Q: How does a binder grip a face of beta strands lined largely with small, polar and aliphatic side chains, with an acidic loop alongside? The target is an endospore appendages core domain-containing protein from Bacillaceae, and the binder is a helical minibinder of 75 residues.

Target sequence: MCVSQGISGNCCCCPPAQLFQEKICGNFGPNNSVVVWTAFDVDDYVQGTFEIFNSASSTGNAAILITGVQSSFTTATPPGFSRAFSARLPIAFQIGSPSNTSGTFCITLYKRIRA

Starting binder: SFEEIIRIFEKLRERGLPAKELLKLFRDFAKLNNPEGYRENMKEFLEKKDEELKEIFKDDPEAQEIIKEMKEELN

The two are predicted to dock like this:
Amino acid sequence: MCVSQGISGNCCCCPPAQLFQEKICGNFGPNNSVVVWTAFDVDDYVQGTFEIFNSASSTGNAAILITGVQSSFTTATPPGFSRAFSARLPIAFQIGSPSNTSGTFCITLYKRIRA
Amino acid sequence: SFEEIIRIFEKLRERGLPAKELLKLFRDFAKLNNPEGYRENMKEFLEKKDEELKEIFKDDPEAQEIIKEMKEELN
């Protein structure tokens, strides 16, 4: 099952072959509270990096909530600022924006292959 | 949506994570998101999802107390 996809040598000494990266980017708009991403099962992903940029033209702070098995937290990102957070065993990423507040987000997730 | 938030609670509850931390974080997130309207939004959530929250936390007296306290605070 694993790396039978035409692997040319003995060792697939590619660390990425044991960790698959998934990346999701998008926009968030004003007057919205949304679950941007959730894991299907609680340990589908071993690590995630959650990035948010609140546009400088925004009038309010963009709120985030990162939910994970080991720790969860929430914080705010002022207009014109970017913030990035790493979490182990992430489960969900939520963004909330008040009026006249918009920006972008990117989520980088790492999944381990399990036999 | 409220349904998606309930699913997150269910996933964390199944792993035995402290319900009071998640409930408090969701309240803090709602306040960060909408400082002027979070009380109404939280009140609506607790009312509309009362049955779901009772089922999720039916065997968790600590979480039930936190929900009770949050309802009293929002009145």

A: It has to cover the nonpolar surface while leaving polar groups access to water or a partner. All the structures and binding outcomes here are computer predictions, not laboratory measurements.

Q: Round 1 is K11L, in the binder's first helix. The lysine hydrogen-bonds to the backbone of target A39. Would this be a step backward?

A: No, a predicted step forward, and it is kept. L11 rests against target V42, while binder R15 gains a salt bridge to target D41 and binder L22 meets target L65 and T67. Nonpolar packing seems worth more here than the hydrogen bond.

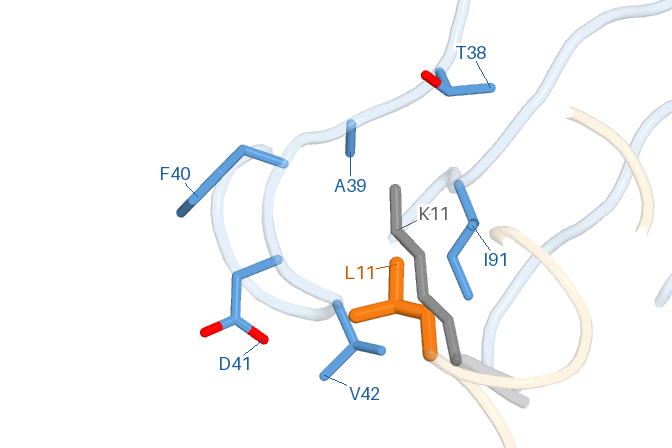
K11L beside target A39, D41 and V42, with the old side chain gray, the new one orange and target residues blue. These views use one predicted model apiece and draw its polar contacts as dashes; the description keeps to bonds found in a majority of the models.

Q: Binder R15 pairs with target D41 and D43 and lies against V42. Does R15A make the binder less effective?

A: Yes, far less effective in the prediction, which finds no reliable placement for it. The acidic loop probably needs a long, positive side chain opposite it.

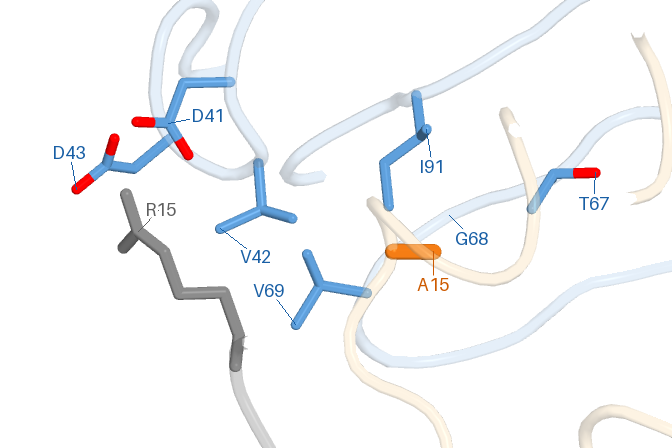
R15A laid onto the earlier design's pose, near target D41, V42 and D43.

Q: D28, in the binder's second helix, only grazes target T74. Is the D28G variant a weaker or stronger partner?

A: Much weaker, it appears from the model, with no dependable pose. So faint a contact doesn't explain that. Glycine's flexibility may destabilize the middle of the helix.

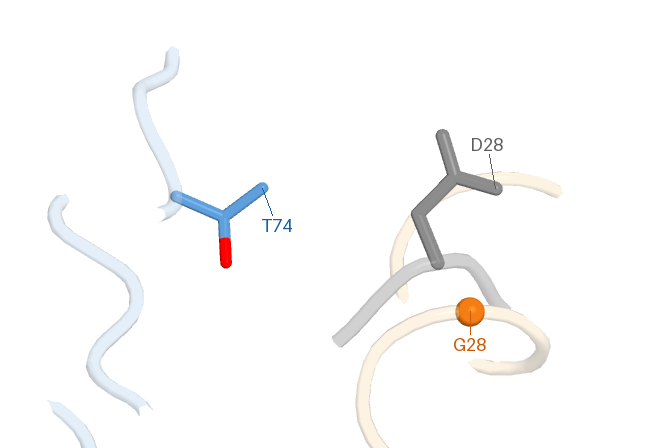
D28G beside target T74.

Q: Binder L22 sits against target L65 and T67. Does L22A strengthen or weaken the complex?

A: It is predicted to weaken it greatly. A22 holds no steady contact, binder I8 loses target T67, and binder L12 loses target I91. Alanine is probably too short to reach the strand.

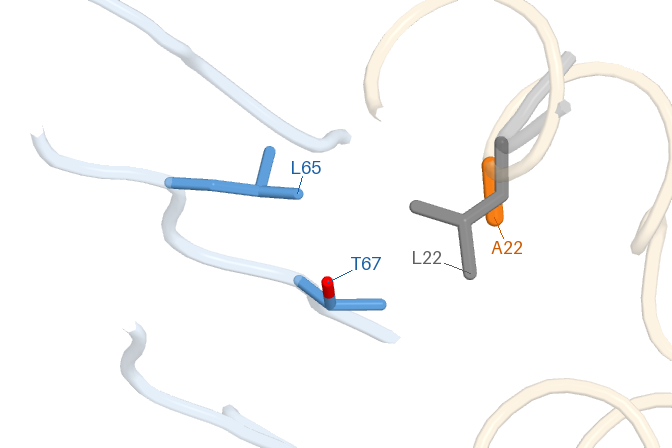
L22A opposite target L65 and T67.

Q: Binder F29 spans target A63, I64, L65, Q94, I95 and G96. Would F29Q be a step backward?

A: Yes, predicted binding worsens sharply, and the binder's position becomes uncertain. Small residues such as target A63 and G96 likely leave a hollow that suits a flat ring better than a polar amide.

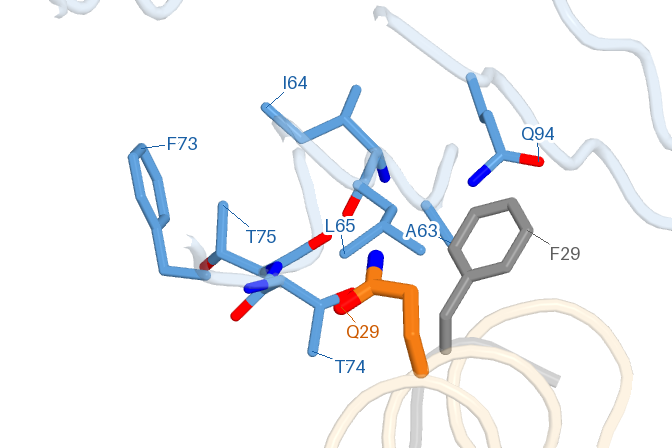
F29Q laid onto the earlier design's pose, near target A63, I64, L65 and Q94.

Q: Round 6 combines F26Y and N33F. Binder F26 brushes target L65 and Q94, while binder N33 lies on target G96 and hydrogen-bonds to the backbone of S97. Does the pair make the binder less effective?

A: No, more effective by prediction, so both join K11L in the best design so far. F33 covers target S33, A63, G96 and S97, whereas Y26 only skims target L65. Binder L17 also gains target V42, and binder L32 gains target A63. A second ring over small residues is a plausible cause, but neither change is tested alone.

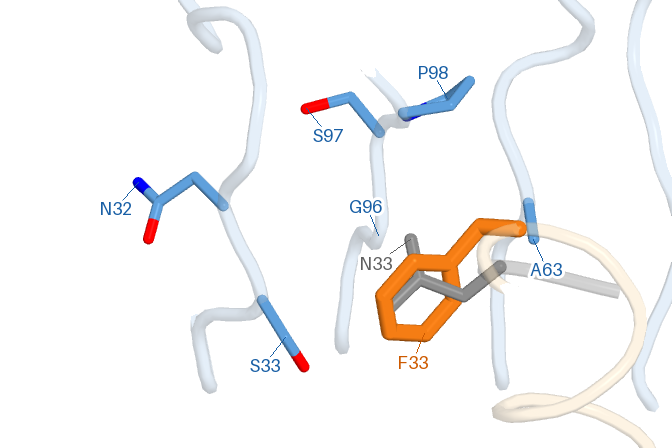
N33F among target S33, A63, G96 and S97.

Q: Binder E4 touches target V35. Is the E4F variant a weaker or stronger partner?

A: Apparently neither, as modelled, so it is not kept. F4 touches the same valine, and binder L12 loses target I91. The ring seems to find nothing extra to cover.

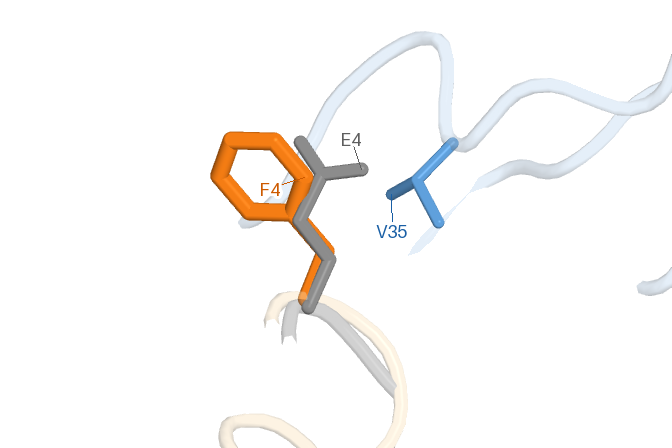
E4F beside target V35.

Q: Round 8 pairs L22A with L32E. Binder L22 contacts target L65 and T67, and binder L32 contacts target A63, T74 and T75. Does this strengthen or weaken the complex?

A: It weakens the predicted complex. A22 again has no lasting contact. E32 hydrogen-bonds to target N61 and lies against A63 and A76, while binder F33 loses target A63, among other shifts. Losing either leucine could matter, and this round cannot separate them.

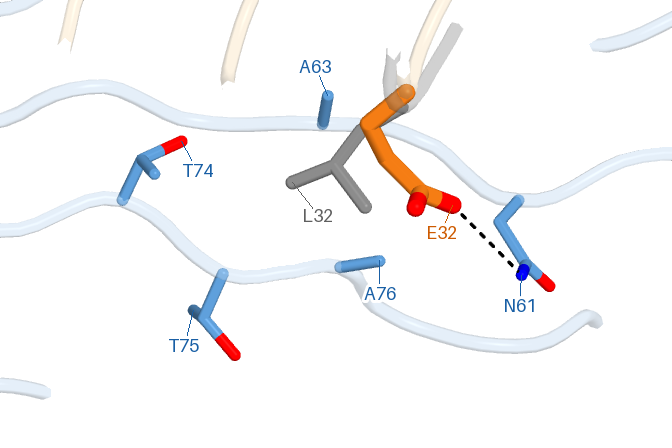
L32E near target N61, A63, T74, T75 and A76.

Q: Would E4D, shortening the binder side chain that touches target V35, be a step backward?

A: No, the prediction is more like standing still, and E4 stays. D4 still reaches the valine, though binder L32 loses target A63. Glutamate's extra length appears unimportant.

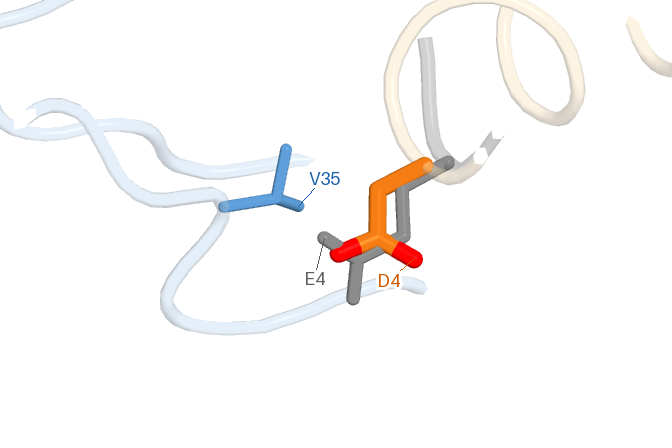
E4D beside target V35.

Q: Binder L11 now lies against target D41 and V42. Does L11D make the binder less effective?

A: Yes, it is expected to be far less effective. D11 makes no stable contact, binder L17 loses target V42, and binder L32 loses target A63. Aspartate gives up nonpolar surface and is probably repelled by target D41.

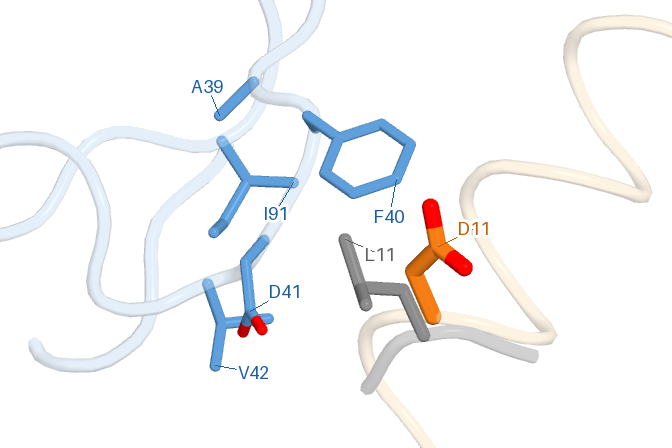
L11D near target D41, V42 and I91.

Q: Binder R15 forms a salt bridge with target D41 and rests on V42. Is the R15K variant a weaker or stronger partner?

A: Apparently neither in the model, so arginine stays. Lysine keeps both contacts, although binder L17 loses target V42. Set beside R15A, this suggests that reach and positive charge matter more than which basic residue supplies them.

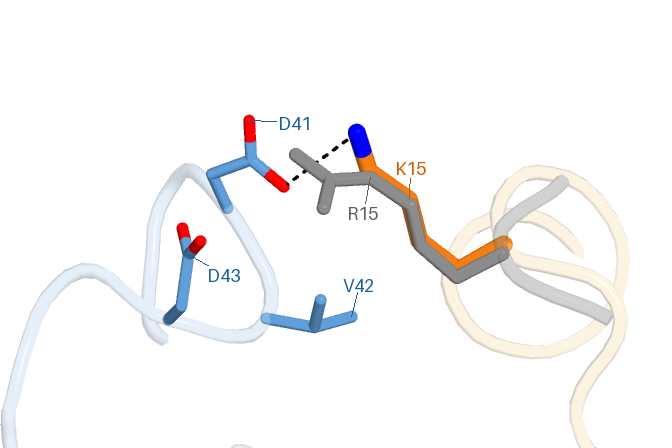
R15K facing target D41, V42 and D43.

Q: Round 12 is L32E alone, replacing the leucine on target A63, T74 and T75. Does it strengthen or weaken the complex?

A: It weakens it, according to the prediction. E32 again hydrogen-bonds to target N61 and meets A63 and A76, but leaves both threonines. Farther off, binder R15 loses its salt bridge and binder E14 comes near the like-charged target D41. The new hydrogen bond seems not to repay these losses.

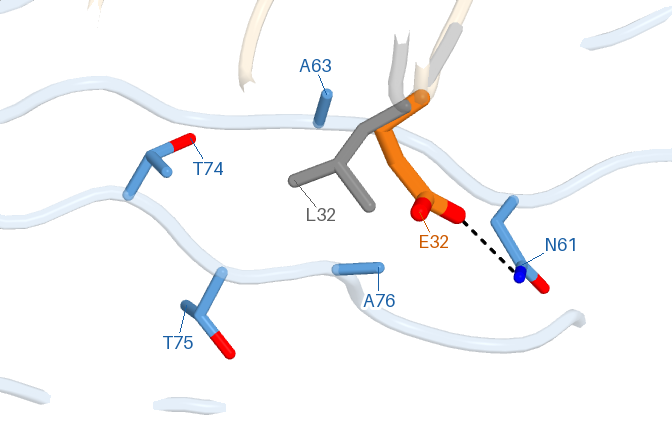
L32E with target N61, A63, T74, T75 and A76.

Q: Binder D28 makes only glancing contact with target T74. Would D28E be a step backward?

A: No, computed binding more or less stands still, and the change is left behind. E28 settles against that threonine without evident benefit. That fits the idea that glycine's trouble here lies in the helix backbone.

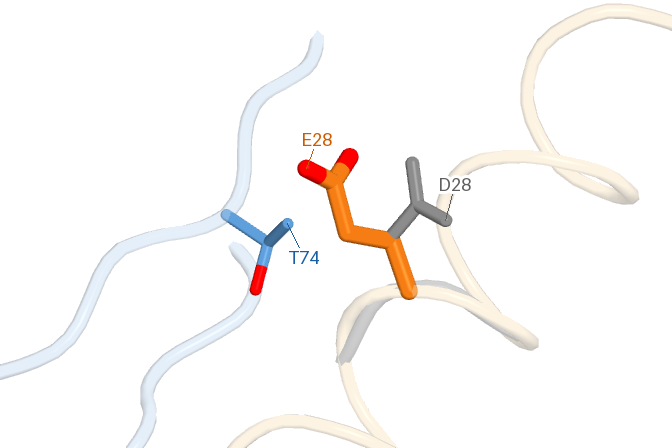
D28E beside target T74.

Q: E4G removes the binder side chain touching target V35. Does it make the binder less effective?

A: No, it is predicted to be more effective, and it enters the best design so far. G4 hardly reaches the valine. Binder I8, L32 and F33 gain target T67, A76 and P98 respectively, while binder L12, L22 and L32 lose target I91, T67 and A63. Having no side chain here may let the binder settle differently, but the contacts give no clear explanation.

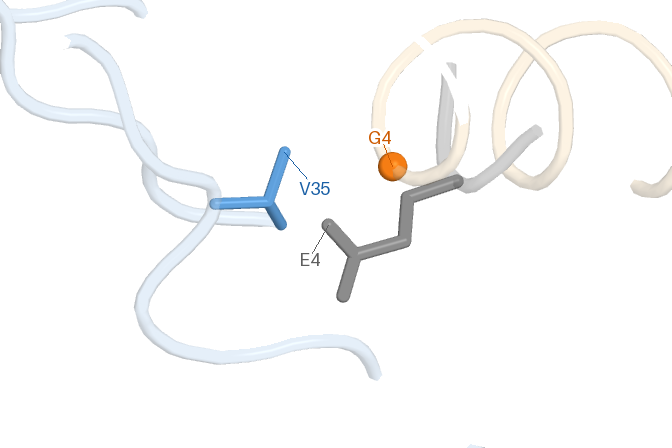
E4G beside target V35.

Q: F29Q returns on this newer design, where binder F29 covers target A63, I64, L65, T74, Q94, I95 and G96. Is the variant a weaker or stronger partner?

A: Far weaker, the prediction suggests. Q29 retains only target T74, and binder I8, L17 and L22 each lose packing. The ring at binder position 33 apparently cannot stand in for this one.

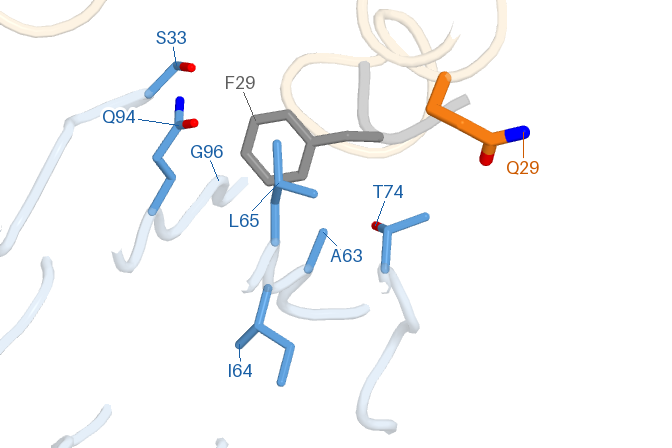
F29Q among target A63, L65, T74, Q94 and G96.

Q: F29T puts threonine in place of that ring, over the same patch. Does it strengthen or weaken the complex?

A: It weakens the modelled complex severely. T29 also reaches only target T74. Neighbors shift, with binder L25 taking up target L65 as binder L22 loses it. Both polar replacements seem to lack the breadth to bridge the strands.

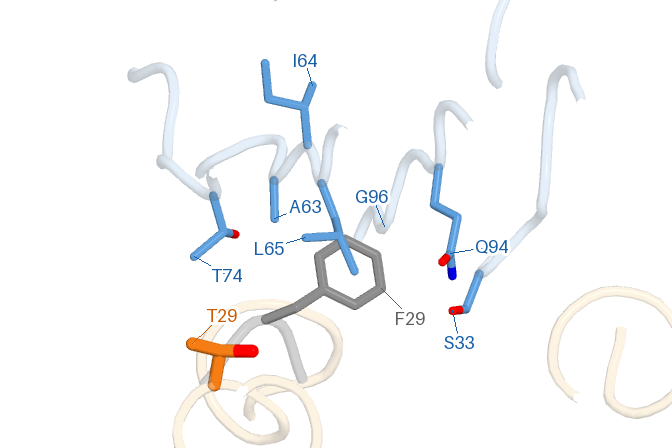
F29T among target A63, L65, T74, Q94 and G96.

Q: Round 17 combines Y26Q and L32E. Binder Y26 skims target L65 and Q94, and binder L32 lies along target T74, T75 and A76. Would this be a step backward?

A: Yes, predicted binding worsens. Q26 meets target L65 and hydrogen-bonds to Q94, while E32 bonds to target N61 and again leaves the threonines. Binder L17 loses target V42, and binder F33 loses target P98. L32E alone is unfavorable in round 12 and may be enough to explain this, so the effect of Y26Q remains unknown.

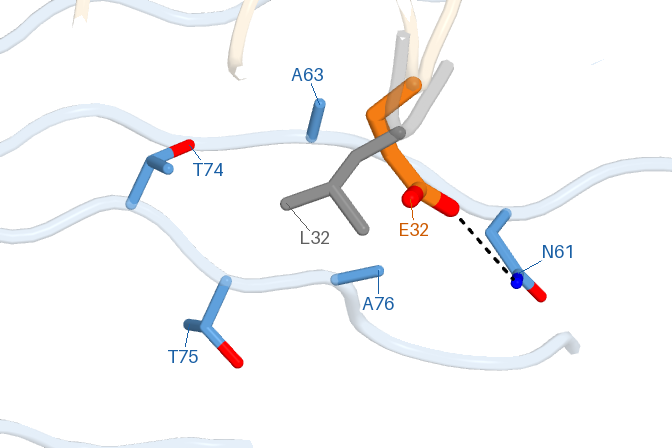
L32E beside target N61, A63, T74, T75 and A76.

Q: Which design comes out best overall?

A: The one from round 14, carrying E4G, K11L, F26Y and N33F. It is predicted to bind far better than the start, with a confidently modelled interface.

Its sequence: SFEGIIRIFELLRERGLPAKELLKLYRDFAKLFNPEGYRENMKEFLEKKDEELKEIFKDDPEAQEIIKEMKEELN

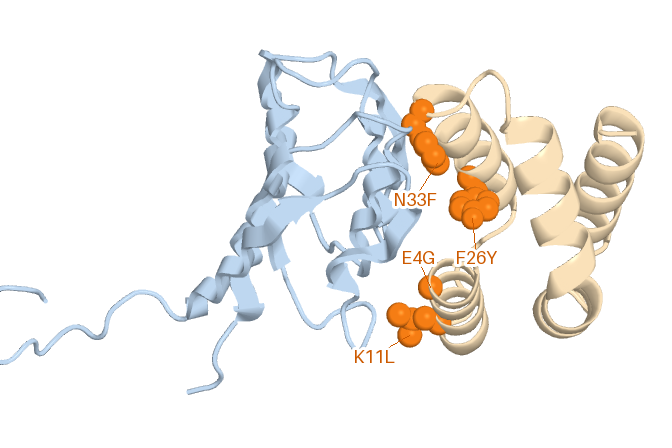
The final complex, with the target pale blue, the binder pale orange and the side chains that differ from the start as orange spheres.

Q: So what does this target want from a binder?

A: The predictions favor broad nonpolar side chains across the strands. Binder F29 covers the patch around target A63, L65 and G96, and binder F33 extends that cover toward target P98, though its benefit is seen only together with Y26. Leucine is favored at binder position 22, against target L65, and at 32, along target T74 to A76. Binder I8, L17 and L25 add packing but are never varied.

At the acidic loop, the predictions favor leucine at binder position 11 against target V42, and arginine or lysine at 15 to pair with target D41. Binder position 4 accepts several side chains and does best as glycine, while 28 accepts either acid.

They argue against polar replacements for the binder's ring at 29, acids at 11 or 32, alanine at 15 or 22, and glycine at 28. In these models, a new hydrogen bond does not make up for lost nonpolar packing.